# Self-Study: An Antibody Against a MIP18 Family-Like Domain-Containing Protein

The target is a bacterial MIP18 family-like domain-containing protein.

Target sequence: MTREEVYQAIEKVEHPEIAATLVELGMILDISVQGQTATVAMALPTLGIPEMVQVALSDSLRQPIENLGLKMEVEFFEMTDQAKNNFFQMAQARWKGSI

Starting antibody, heavy (H:) and light (L:) variable domains: VH: EVQLVESGGGLVKPGGSLRLSCAASGFEFKGSFMHWVRQAPGKGLEWVSSIYGNGDNAYYADSVKGRFTISRDNSGNSLFLQMNSLRVEDTAVYYCARSNYRLEGNSLVYTIANWGQGTLVTVSS VL: QSVLTQTPSASGTPGQRVTISCSGSRSNIGIYDVYWFQQFPGAAPQLLIYRDDERRSGVPARFSGSKSDTSASLAISGLRSEDEAHYYCAAWDRSLNELVFGGGTKVTVL

Here is the predicted structure of the unmutated complex.
């Protein structure tokens, strides 16, 4: 499996609270495939949330990646200020949840 | 408005079982992190368990692992706690609580803002 | 046993400032958001403060939160009789993989 095949498998996965894909929100920084493992580098607007919530945000990526026969690993990074600004503009425009 | 209503509490002997329910309304249930938090009479708050999504992400306090099972029915907007092998130390008011991300200005923040009224579980001989 | 340490009580007269401390560690307050809850007798907890110092909508400005390193504080300025309650700090803990609470502080208005 290639990096591009993994990208195609996850590119339409949406955020649970925002009507946008994780890719559109700038939350997917990088994908690497080594052996039977895909490692996804995810960017979050804050790391001040519990690790179990961070993992839950990545859980929607698990099934598409495992359907390719790969094991998923995730690393979390905080967004740059520029990425946060873009993220919040999109979030404000497309918020699914109660305001 | 957000509402959480617990039920299923009662009196049970040590070693017994109970199943708690929490009926939820006023928010998108499937996308919320849901929690059980308990409070023994005259004592502080103690986190018991949390669950997210379709139920694959369930977490437990060490004191209840292997005895309690958290679950949810997203189509029925309901949260559950199956409590087995109950001990006197499990006596408490059990609260259902909700967490979500909120958009506040230029911040996406995680809150634990909504709590039910609680249901009393008494474990006694 | 509480992972986060709070003093068990604090008191003041109306109009005074009361400060509640919450001591944690690098596995909780040092890396995760701090929450503060108010609980009146017979009632469920109510969120006052989230993300260390952000007030929930409708919470009076006389409530303020702060965090320094691994410790957090809740201050109540202009103390009123309706502030008499138990106050709990909370944060997630990375080592335990749990939400942890302080033991609570009973605030008494004299």
């Amino acid at each position: 499996m290639t990096r591009e095949e993994v990208y195609q498998a996850i590119e339409k996965v949406e955020h649970p609270e925002i009507a946008a894909t994780l890719v559109e929100l700038g939350m997917i920084l990088d994908i690497s495939v080594q052996g039977q493992t895909a490692t996804v580098a995810m960017a979050l607007p804050t790391l001040g949330i519990p690790e179990m919530v961070q993992v839950a945000l990545s859980d929607s990526l698990r099934q598409p990646i495992e359907n390719l026969g790969l094991k998923m690993e995730v690393e979390f990074f905080e967004m740059t200020d520029q990425a946060k600004n873009n993220f919040f503009q999109m979030a404000q425009a497309r918020w699914k949840g109660s305001i | 408005e957000v509402q959480l209503v617990e039920s299923g509490g009662g009196l049970v002997k040590p070693g017994g079982s109970l199943r708690l329910s929490c009926a939820a309304s006023g928010f998108e249930f499937k996308g919320s992190f849901m929690h059980w938090v308990r409070q023994a009479p005259g004592k502080g708050l103690e986190w018991v368990s949390s669950i997210y999504g379709n139920g694959d992400n369930a977490y437990y306090a060490d004191s209840v692992k292997g005895r309690f099972t958290i679950s949810r029915d997203n189509s029925g907007n309901s949260l559950f706690l199956q409590m087995n092998s109950l001990r006197v130390e499990d006596t408490a008011v059990y609260y259902c609580a909700r967490s979500n991300y909120r958009l506040e200005g230029n911040s996406l923040v995680y809150t634990i803002a909504n709590w039910g009224q609680g249901t009393l579980v008494t474990v006694s001989s | 046993q509480s992972v986060l340490t709070q003093t068990p009580s604090a008191s003041g007269t109306p109009g005074q400032r009361v400060t509640i401390s919450c001591s944690g560690s690098r596995s909780n307050i040092g890396i995760y958001d701090v929450y503060w809850f108010q609980q009146f007798p017979g009632a469920a907890p109510q969120l006052l403060i989230y993300r260390d110092d952000e007030r929930r909508s409708g919470v009076p400005a006389r409530f303020s939160g702060s965090k320094s390193d691994t410790s957090a504080s809740l201050a109540i300025s202009g103390l009123r009789s309706e502030d008499e309650a138990h106050y709990y700090c909370a944060a997630w803990d990375r080592s335990l993989n749990e939400l942890v609470f302080g033991g609570g502080t009973k605030v008494t208005v004299l």

Every structure and every binding effect below is computed from models, not measured. Numbering is sequential along each chain; residues without a prefix belong to the target.

## Heavy-chain loops H3 and H2

The first variant carries the substitution H:G105Q, in CDR-H3. In the starting design, the backbone of H:G105 hydrogen-bonds to Q92. After H:G105Q, does the binder hold the target more or less avidly?

Prediction: Apparently neither; binding looks unchanged. H:Q105 makes no steady contact with the target, and H:L108 loses its touch on F88. The model seems able to spare that backbone bond. The best design so far keeps H:G105.

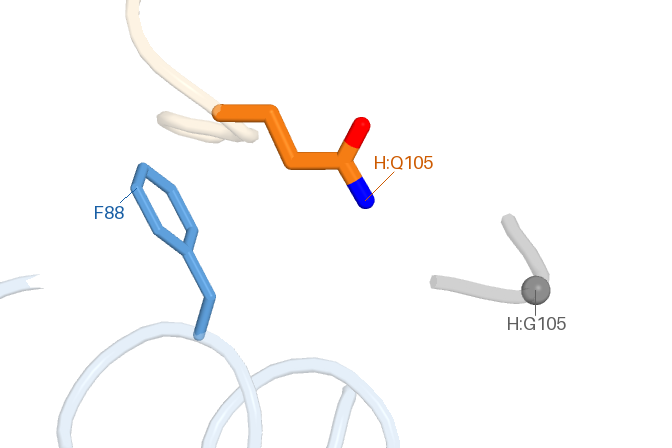
H:G105Q, with the old binder laid onto the new pose: old side chain gray, new one orange, target F88 blue. Dashes in these pictures mark polar contacts in a single prediction; the text counts only contacts that most of the models share.

The next substitution is H:N57L, in CDR-H2, where H:N57 hydrogen-bonds to D59. Does H:N57L compromise binding relative to the best design so far?

Prediction: No, it is a large improvement. H:L57 lies against V55, A56 and D59, while H:Y101 lets go of V53. A likely reason is that a greasy side chain suits V55 and A56 better than a polar one. H:N57L is carried forward.

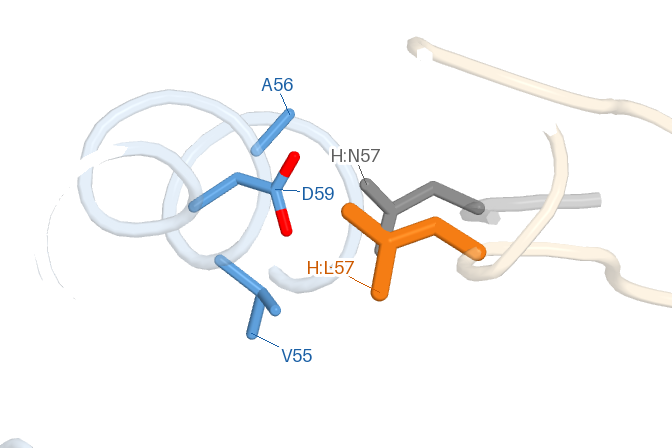
H:N57L beside target residues V55, A56 and D59.

Two CDR-H3 substitutions now arrive together, H:L103F and H:S107Y. H:L103 nestles among F88, A91, Q92 and W95; H:S107 only grazes F88. Where does this variant stand relative to the best design so far?

Prediction: Far behind it. The model finds no placement it trusts for either new ring, so contacts cannot explain the drop. The added bulk may be hard to fit, but the two changes cannot be judged separately. Neither is kept.

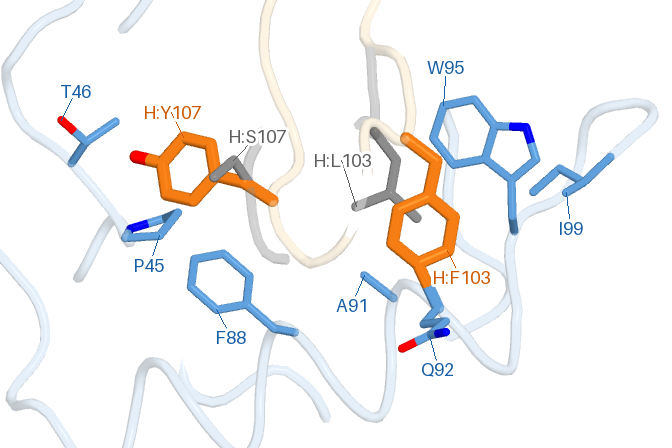
H:L103F and H:S107Y near target residues P45, T46, F88, A91, Q92, W95 and I99.

H:N106, also in CDR-H3, hydrogen-bonds to Q92. The substitution is H:N106I. Does it undermine what the best design so far already does well?

Prediction: Yes, it plainly undermines it. H:I106 rests on F88 instead, and H:Y101 regains V53, but isoleucine's side chain cannot hydrogen-bond. Losing the polar link to Q92 probably costs more than the new contacts return. H:N106 stays.

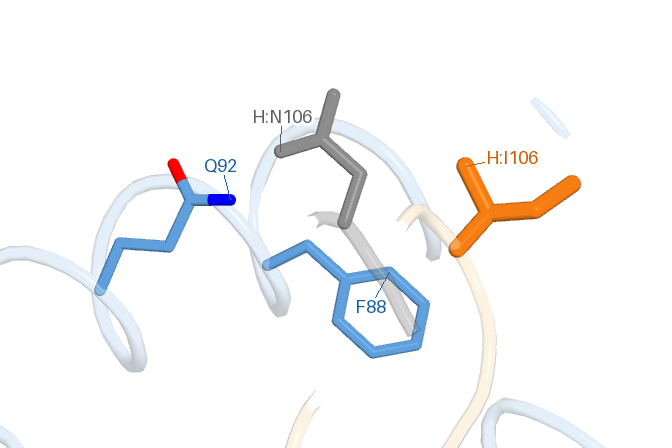
H:N106I beside target residues F88 and Q92.

## Where both chains meet the target

One variant pairs H:Y101L in CDR-H3 with L:I31L in CDR-L1. H:Y101 leans on L57, and L:I31 just brushes G48. If the best design so far acquires both, which direction would binding move?

Prediction: Upward, most likely, and by a clear margin. H:L101 sits on V53, and L:L31 brushes L47 and G48. H:S50 now reaches M52 and H:L108 reaches P45, though L:Y32 leaves I49. Leucine suits this nonpolar surface, but the gain cannot be divided between the two substitutions. Both are carried forward.

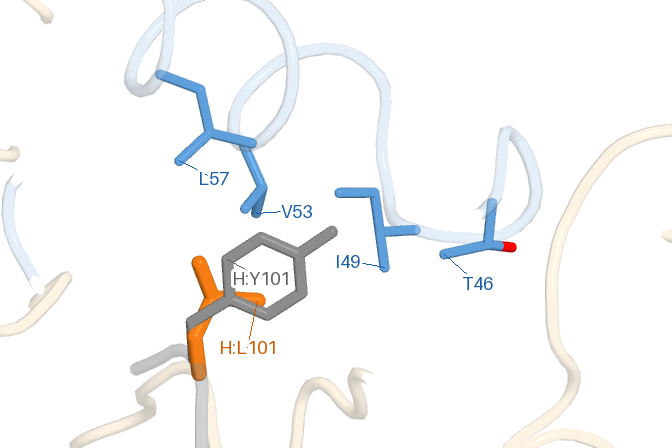
H:Y101L among target residues T46, I49, V53 and L57.

H:S50, in CDR-H2, touches M52. The substitution H:S50F puts a large ring there. Can it be regarded as beneficial for engaging the target?

Prediction: No, it is strongly detrimental. H:F50 still meets M52, but H:F33 loses M52, H:Y110 loses P50 and L:Y32 swaps E51 for I49. L:N97 gains M52. The ring's size may disturb its neighbors more than it helps. H:S50 stays.

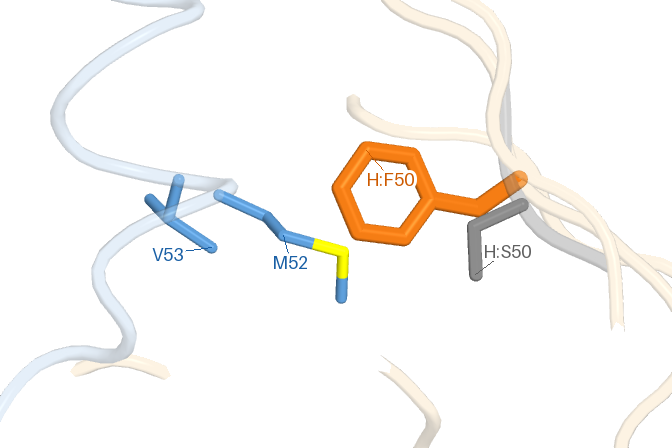
H:S50F beside target residues M52 and V53.

L:W92, in CDR-L3, covers P50, E51 and M52. The substitution is L:W92Y. After it, does the binder hold the target more or less avidly?

Prediction: Apparently neither; binding looks unchanged. L:Y92 covers the same three residues, though H:S50 slips off M52. One aromatic ring seems able to stand in for the other. The best design so far keeps L:W92.

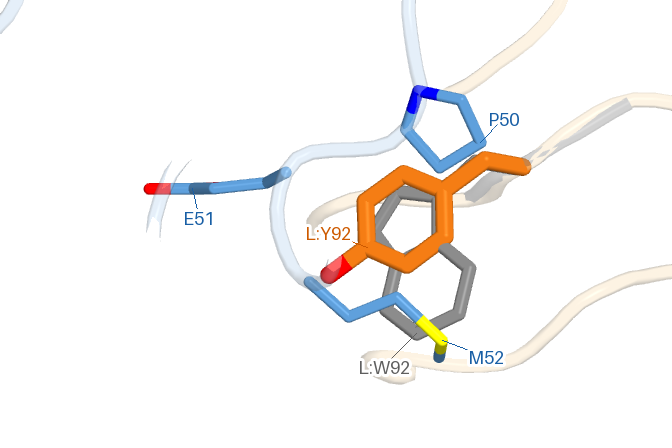
L:W92Y beside target residues P50, E51 and M52.

## Combinations across the loops

This variant joins H:F27Y in CDR-H1 to H:L57V in CDR-H2. H:F27 has no steady contact with the target; H:L57 covers V55, A56 and D59. Does the pair compromise binding relative to the best design so far?

Prediction: Yes, severely. H:Y27 merely grazes S98, and H:V57 keeps only D59. H:L108 leaves P45, H:Y110 leaves I49, and L:Y32 trades E51 for I49. Valine's shorter side chain may be too small to cover V55 and A56, though H:F27Y could share the blame. Neither is kept.

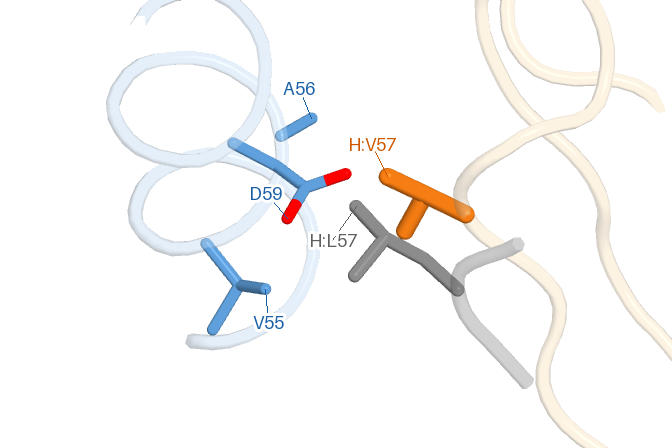
H:L57V beside target residues V55, A56 and D59.

Next come H:L103S in CDR-H3 and L:D33N in CDR-L1. H:L103 touches F88, A91, Q92 and W95; L:D33 lies on G48 and shares a backbone-to-backbone hydrogen bond with it. Where does this variant stand relative to the best design so far?

Prediction: Far behind it. H:S103 keeps only F88, and L:N33 has no steady contact. H:R102 gains W95 and L:Y32 gains G48 and I49, but H:S50 loses M52 and H:G105 loses its bond to Q92. Small, polar serine probably covers this greasy pocket poorly; the share due to L:D33N is unknown. Both are dropped.

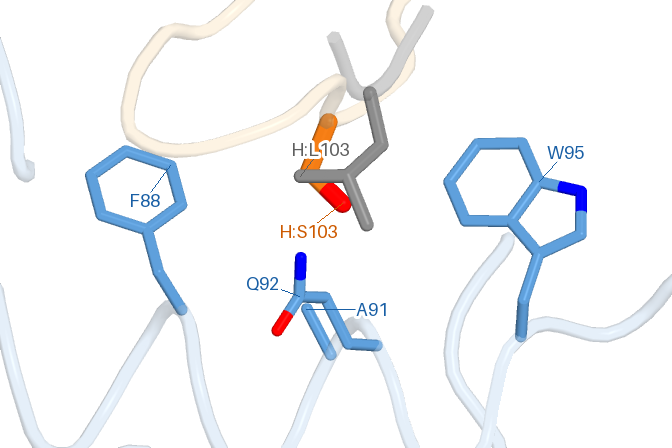
H:L103S among target residues F88, A91, Q92 and W95.

Another pair is H:S50P in CDR-H2 and H:R98N in CDR-H3. H:S50 touches M52, and H:R98 hydrogen-bonds to S98. Does the pair undermine what the best design so far already does well?

Prediction: No, it keeps pace. H:P50 still touches M52 and H:Y110 joins it there, while H:N98 makes no steady contact. The added touch on M52 may offset the lost hydrogen bond. The best design so far is unchanged.

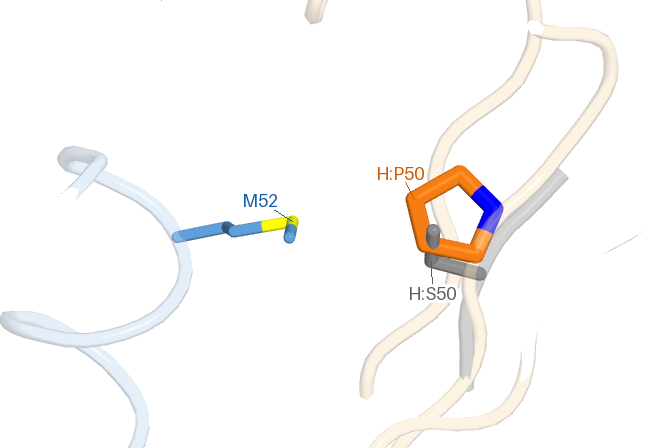
H:S50P beside target M52.

Three substitutions follow: H:N54G and H:L57N in CDR-H2, and H:L101Y in CDR-H3. H:N54 has no steady contact, H:L57 covers V55, A56 and D59, and H:L101 sits on V53. If the best design so far acquires all three, which direction would binding move?

Prediction: Downward, most likely, and a long way. H:G54 remains without contact, and H:N57 only skims V55 and D59. H:Y101 spreads over I49, V53 and L57, yet L:Y32 and L:W92 both leave E51. Polar asparagine probably suits V55 and A56 poorly, but no single change can be held responsible. None is kept.

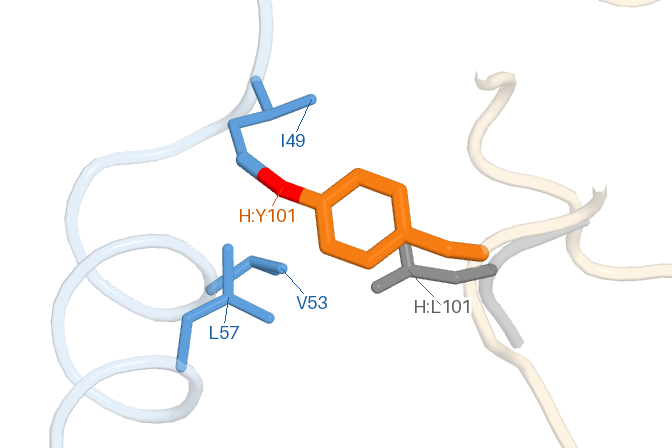
H:L101Y beside target residues I49, V53 and L57.

This variant combines H:L57I and H:Y59L in CDR-H2 with H:L101W in CDR-H3. H:L57 covers V55, A56 and D59; H:Y59 touches M52; H:L101 touches V53. Can the trio be regarded as beneficial?

Prediction: No, it is strongly detrimental. The model offers no trustworthy placement for any of the three, so the contacts leave the cause open. All three are dropped.

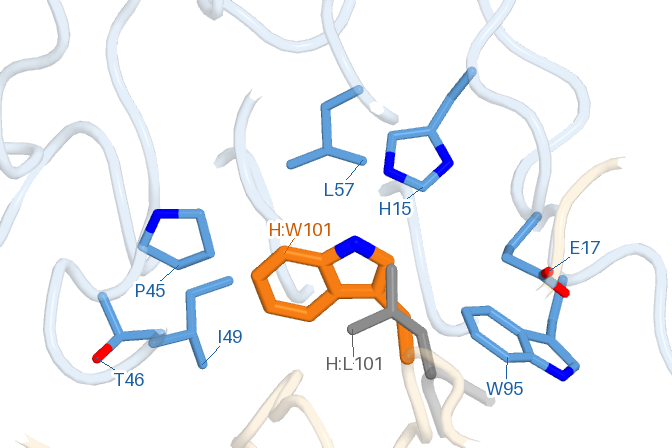
H:L101W near target residues H15, E17, P45, T46, I49, L57 and W95.

H:F33D in CDR-H1 now comes with H:L103V in CDR-H3. H:F33 spans M52, V53 and A56, while H:L103 touches F88, A91, Q92 and W95. Does the binder hold the target more or less avidly?

Prediction: Far less avidly, it seems. H:D33 only skims V53, and H:V103 keeps F88 and W95 but not A91 or Q92. H:Y52 shifts from A56 to M52 and V53, and H:L101 gains I49. A charged side chain is probably a poor match for the nonpolar patch around V53, though H:L103V may contribute too. Neither is kept.

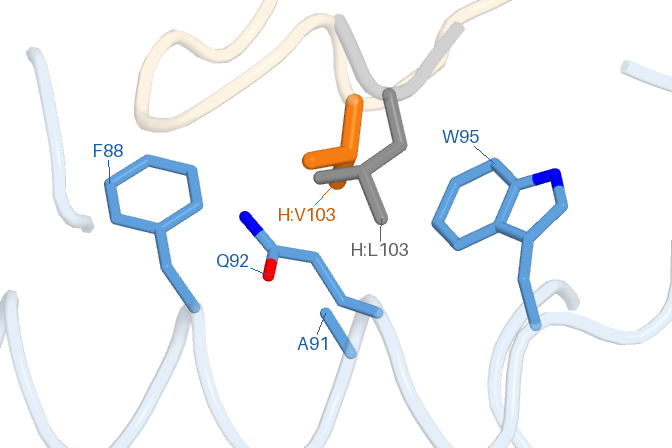
H:L103V among target residues F88, A91, Q92 and W95.

H:L103W tests the same CDR-H3 position alone, with H:L103 still set among F88, A91, Q92 and W95. Does it compromise binding relative to the best design so far?

Prediction: Yes, heavily. H:W103 turns to P45, T46, F87 and F88, giving up A91, Q92 and W95. H:N106 loses its hydrogen bond to Q92, and H:L57 leaves A56. Tryptophan is probably too large for leucine's place. H:L103 stays.

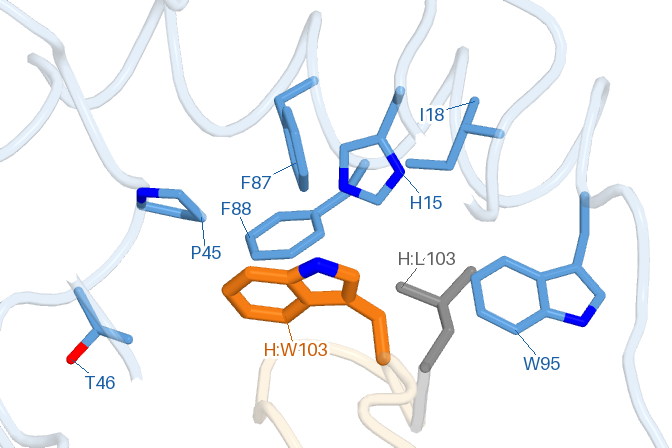
H:L103W near target residues H15, I18, P45, T46, F87, F88 and W95.

## First heavy-chain loop and its neighbors

H:F33, in CDR-H1, spans M52, V53 and A56. The substitution is H:F33Y. Where does this variant stand relative to the best design so far?

Prediction: Clearly ahead of it. H:Y33 keeps V53 and A56 but loses M52; H:L57 leaves V55, and L:Y32 gains I49. The ring is preserved, but these contacts do not explain the gain. H:F33Y is carried forward.

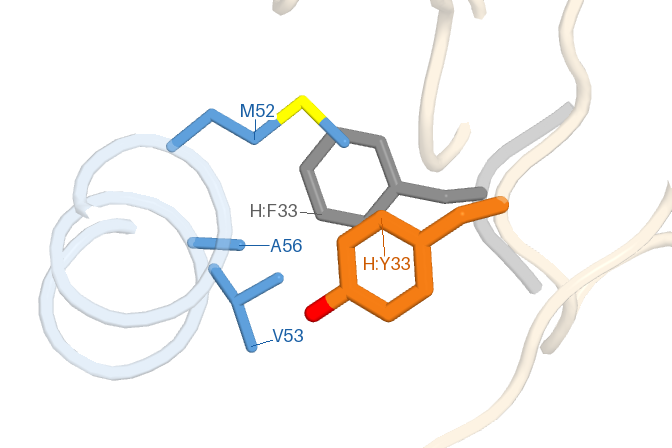
H:F33Y beside target residues M52, V53 and A56.

Another trio brings H:L57S in CDR-H2, H:L108F in CDR-H3 and L:L31T in CDR-L1. H:L57 touches A56 and D59, H:L108 touches P45, F88 and W95, and L:L31 brushes L47 and G48. Does the trio undermine what the best design so far already does well?

Prediction: Yes, badly. H:S57 barely meets D59, while H:F108 adds F87 and L:T31 brushes the same residues as before. L:Y32 loses all contact with E51, including a hydrogen bond. Serine's small, polar side chain may be one cause, but the three effects cannot be separated. None is kept.

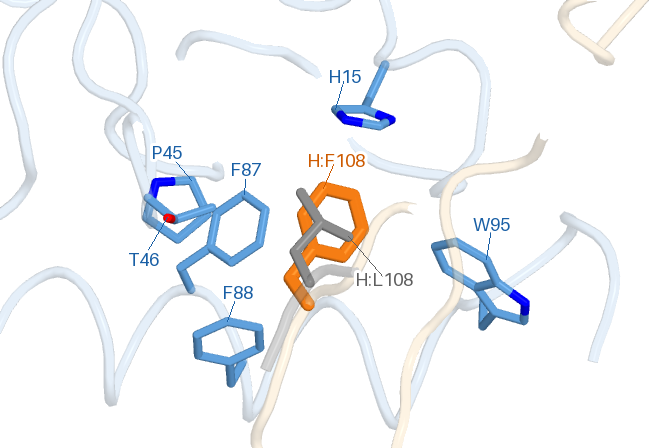
H:L108F among target residues H15, P45, T46, F87, F88 and W95.

The next trio is H:M34L in CDR-H1, H:S50F in CDR-H2 and L:Y32F in CDR-L1. H:M34 has no steady contact, H:S50 touches M52, and L:Y32 meets I49, P50 and E51, with a hydrogen bond to E51. If the best design so far acquires all three, which direction would binding move?

Prediction: Upward, most likely, by a clear margin. H:L34 still has no steady contact, H:F50 holds M52, and L:F32 covers G48 and E51. L:W92 now hydrogen-bonds to E51, which may make up for the bond lost with L:Y32. H:S50F fared badly alone on an earlier design, so its effect appears to depend on its surroundings. All three are carried forward.

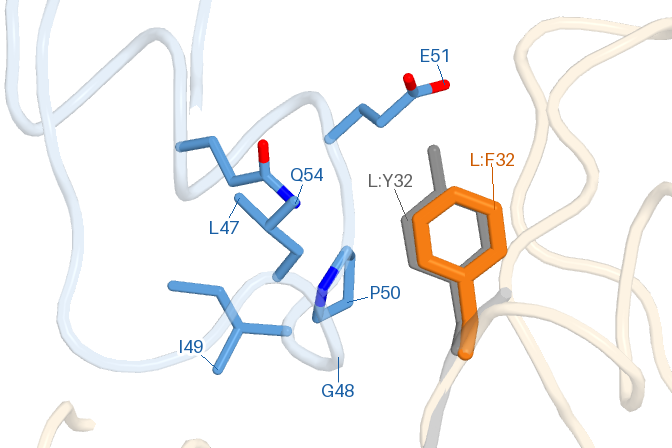
L:Y32F near target residues L47, G48, I49, P50, E51 and Q54.

This last variant is the best overall, predicted to bind far better than the starting design.

Final antibody, heavy and light variable domains: VH: EVQLVESGGGLVKPGGSLRLSCAASGFEFKGSYLHWVRQAPGKGLEWVSFIYGNGDLAYYADSVKGRFTISRDNSGNSLFLQMNSLRVEDTAVYYCARSNLRLEGNSLVYTIANWGQGTLVTVSS VL: QSVLTQTPSASGTPGQRVTISCSGSRSNIGLFDVYWFQQFPGAAPQLLIYRDDERRSGVPARFSGSKSDTSASLAISGLRSEDEAHYYCAAWDRSLNELVFGGGTKVTVL

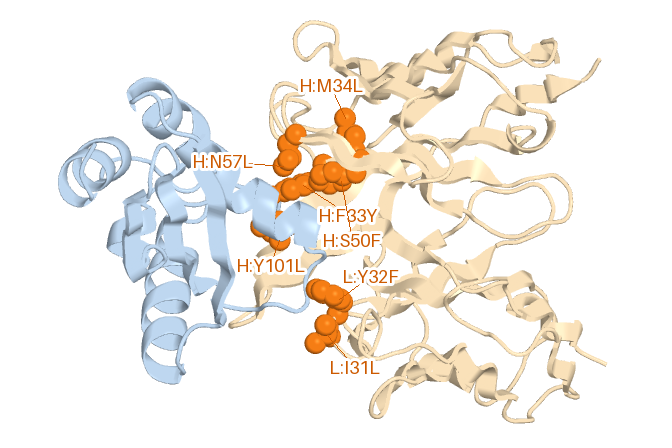
The whole final complex, target pale blue and binder pale orange, with side chains that differ from the start as orange spheres.

## What this target wants from a binder

The predictions favor a largely nonpolar heavy-chain surface, with a few well-placed polar links.

H:103 wants leucine, set among F88, A91, Q92 and W95. Tryptophan alone fares far worse there, and phenylalanine, serine and valine all do so in company. H:57 also favors leucine, against V55 and A56: replacing asparagine with it brings a large gain, while valine, asparagine, isoleucine and serine appear only in losing combinations. At H:101, leucine looks preferable to tyrosine or tryptophan, though no trial isolates it.

H:33 favors an aromatic ring, with tyrosine ahead of phenylalanine; aspartate is doubtful, having been tried only alongside another change. H:106 should keep asparagine for its hydrogen bond to Q92. L:92 tolerates either tryptophan or tyrosine, and H:105 tolerates glutamine. H:50 depends on context: phenylalanine is harmful in one setting and part of a gain in another.

What to avoid, then, is a bulky ring at H:103, a small or polar side chain at H:57, and the loss of H:N106. Where substitutions came together, treat the lesson as a lead to test one change at a time.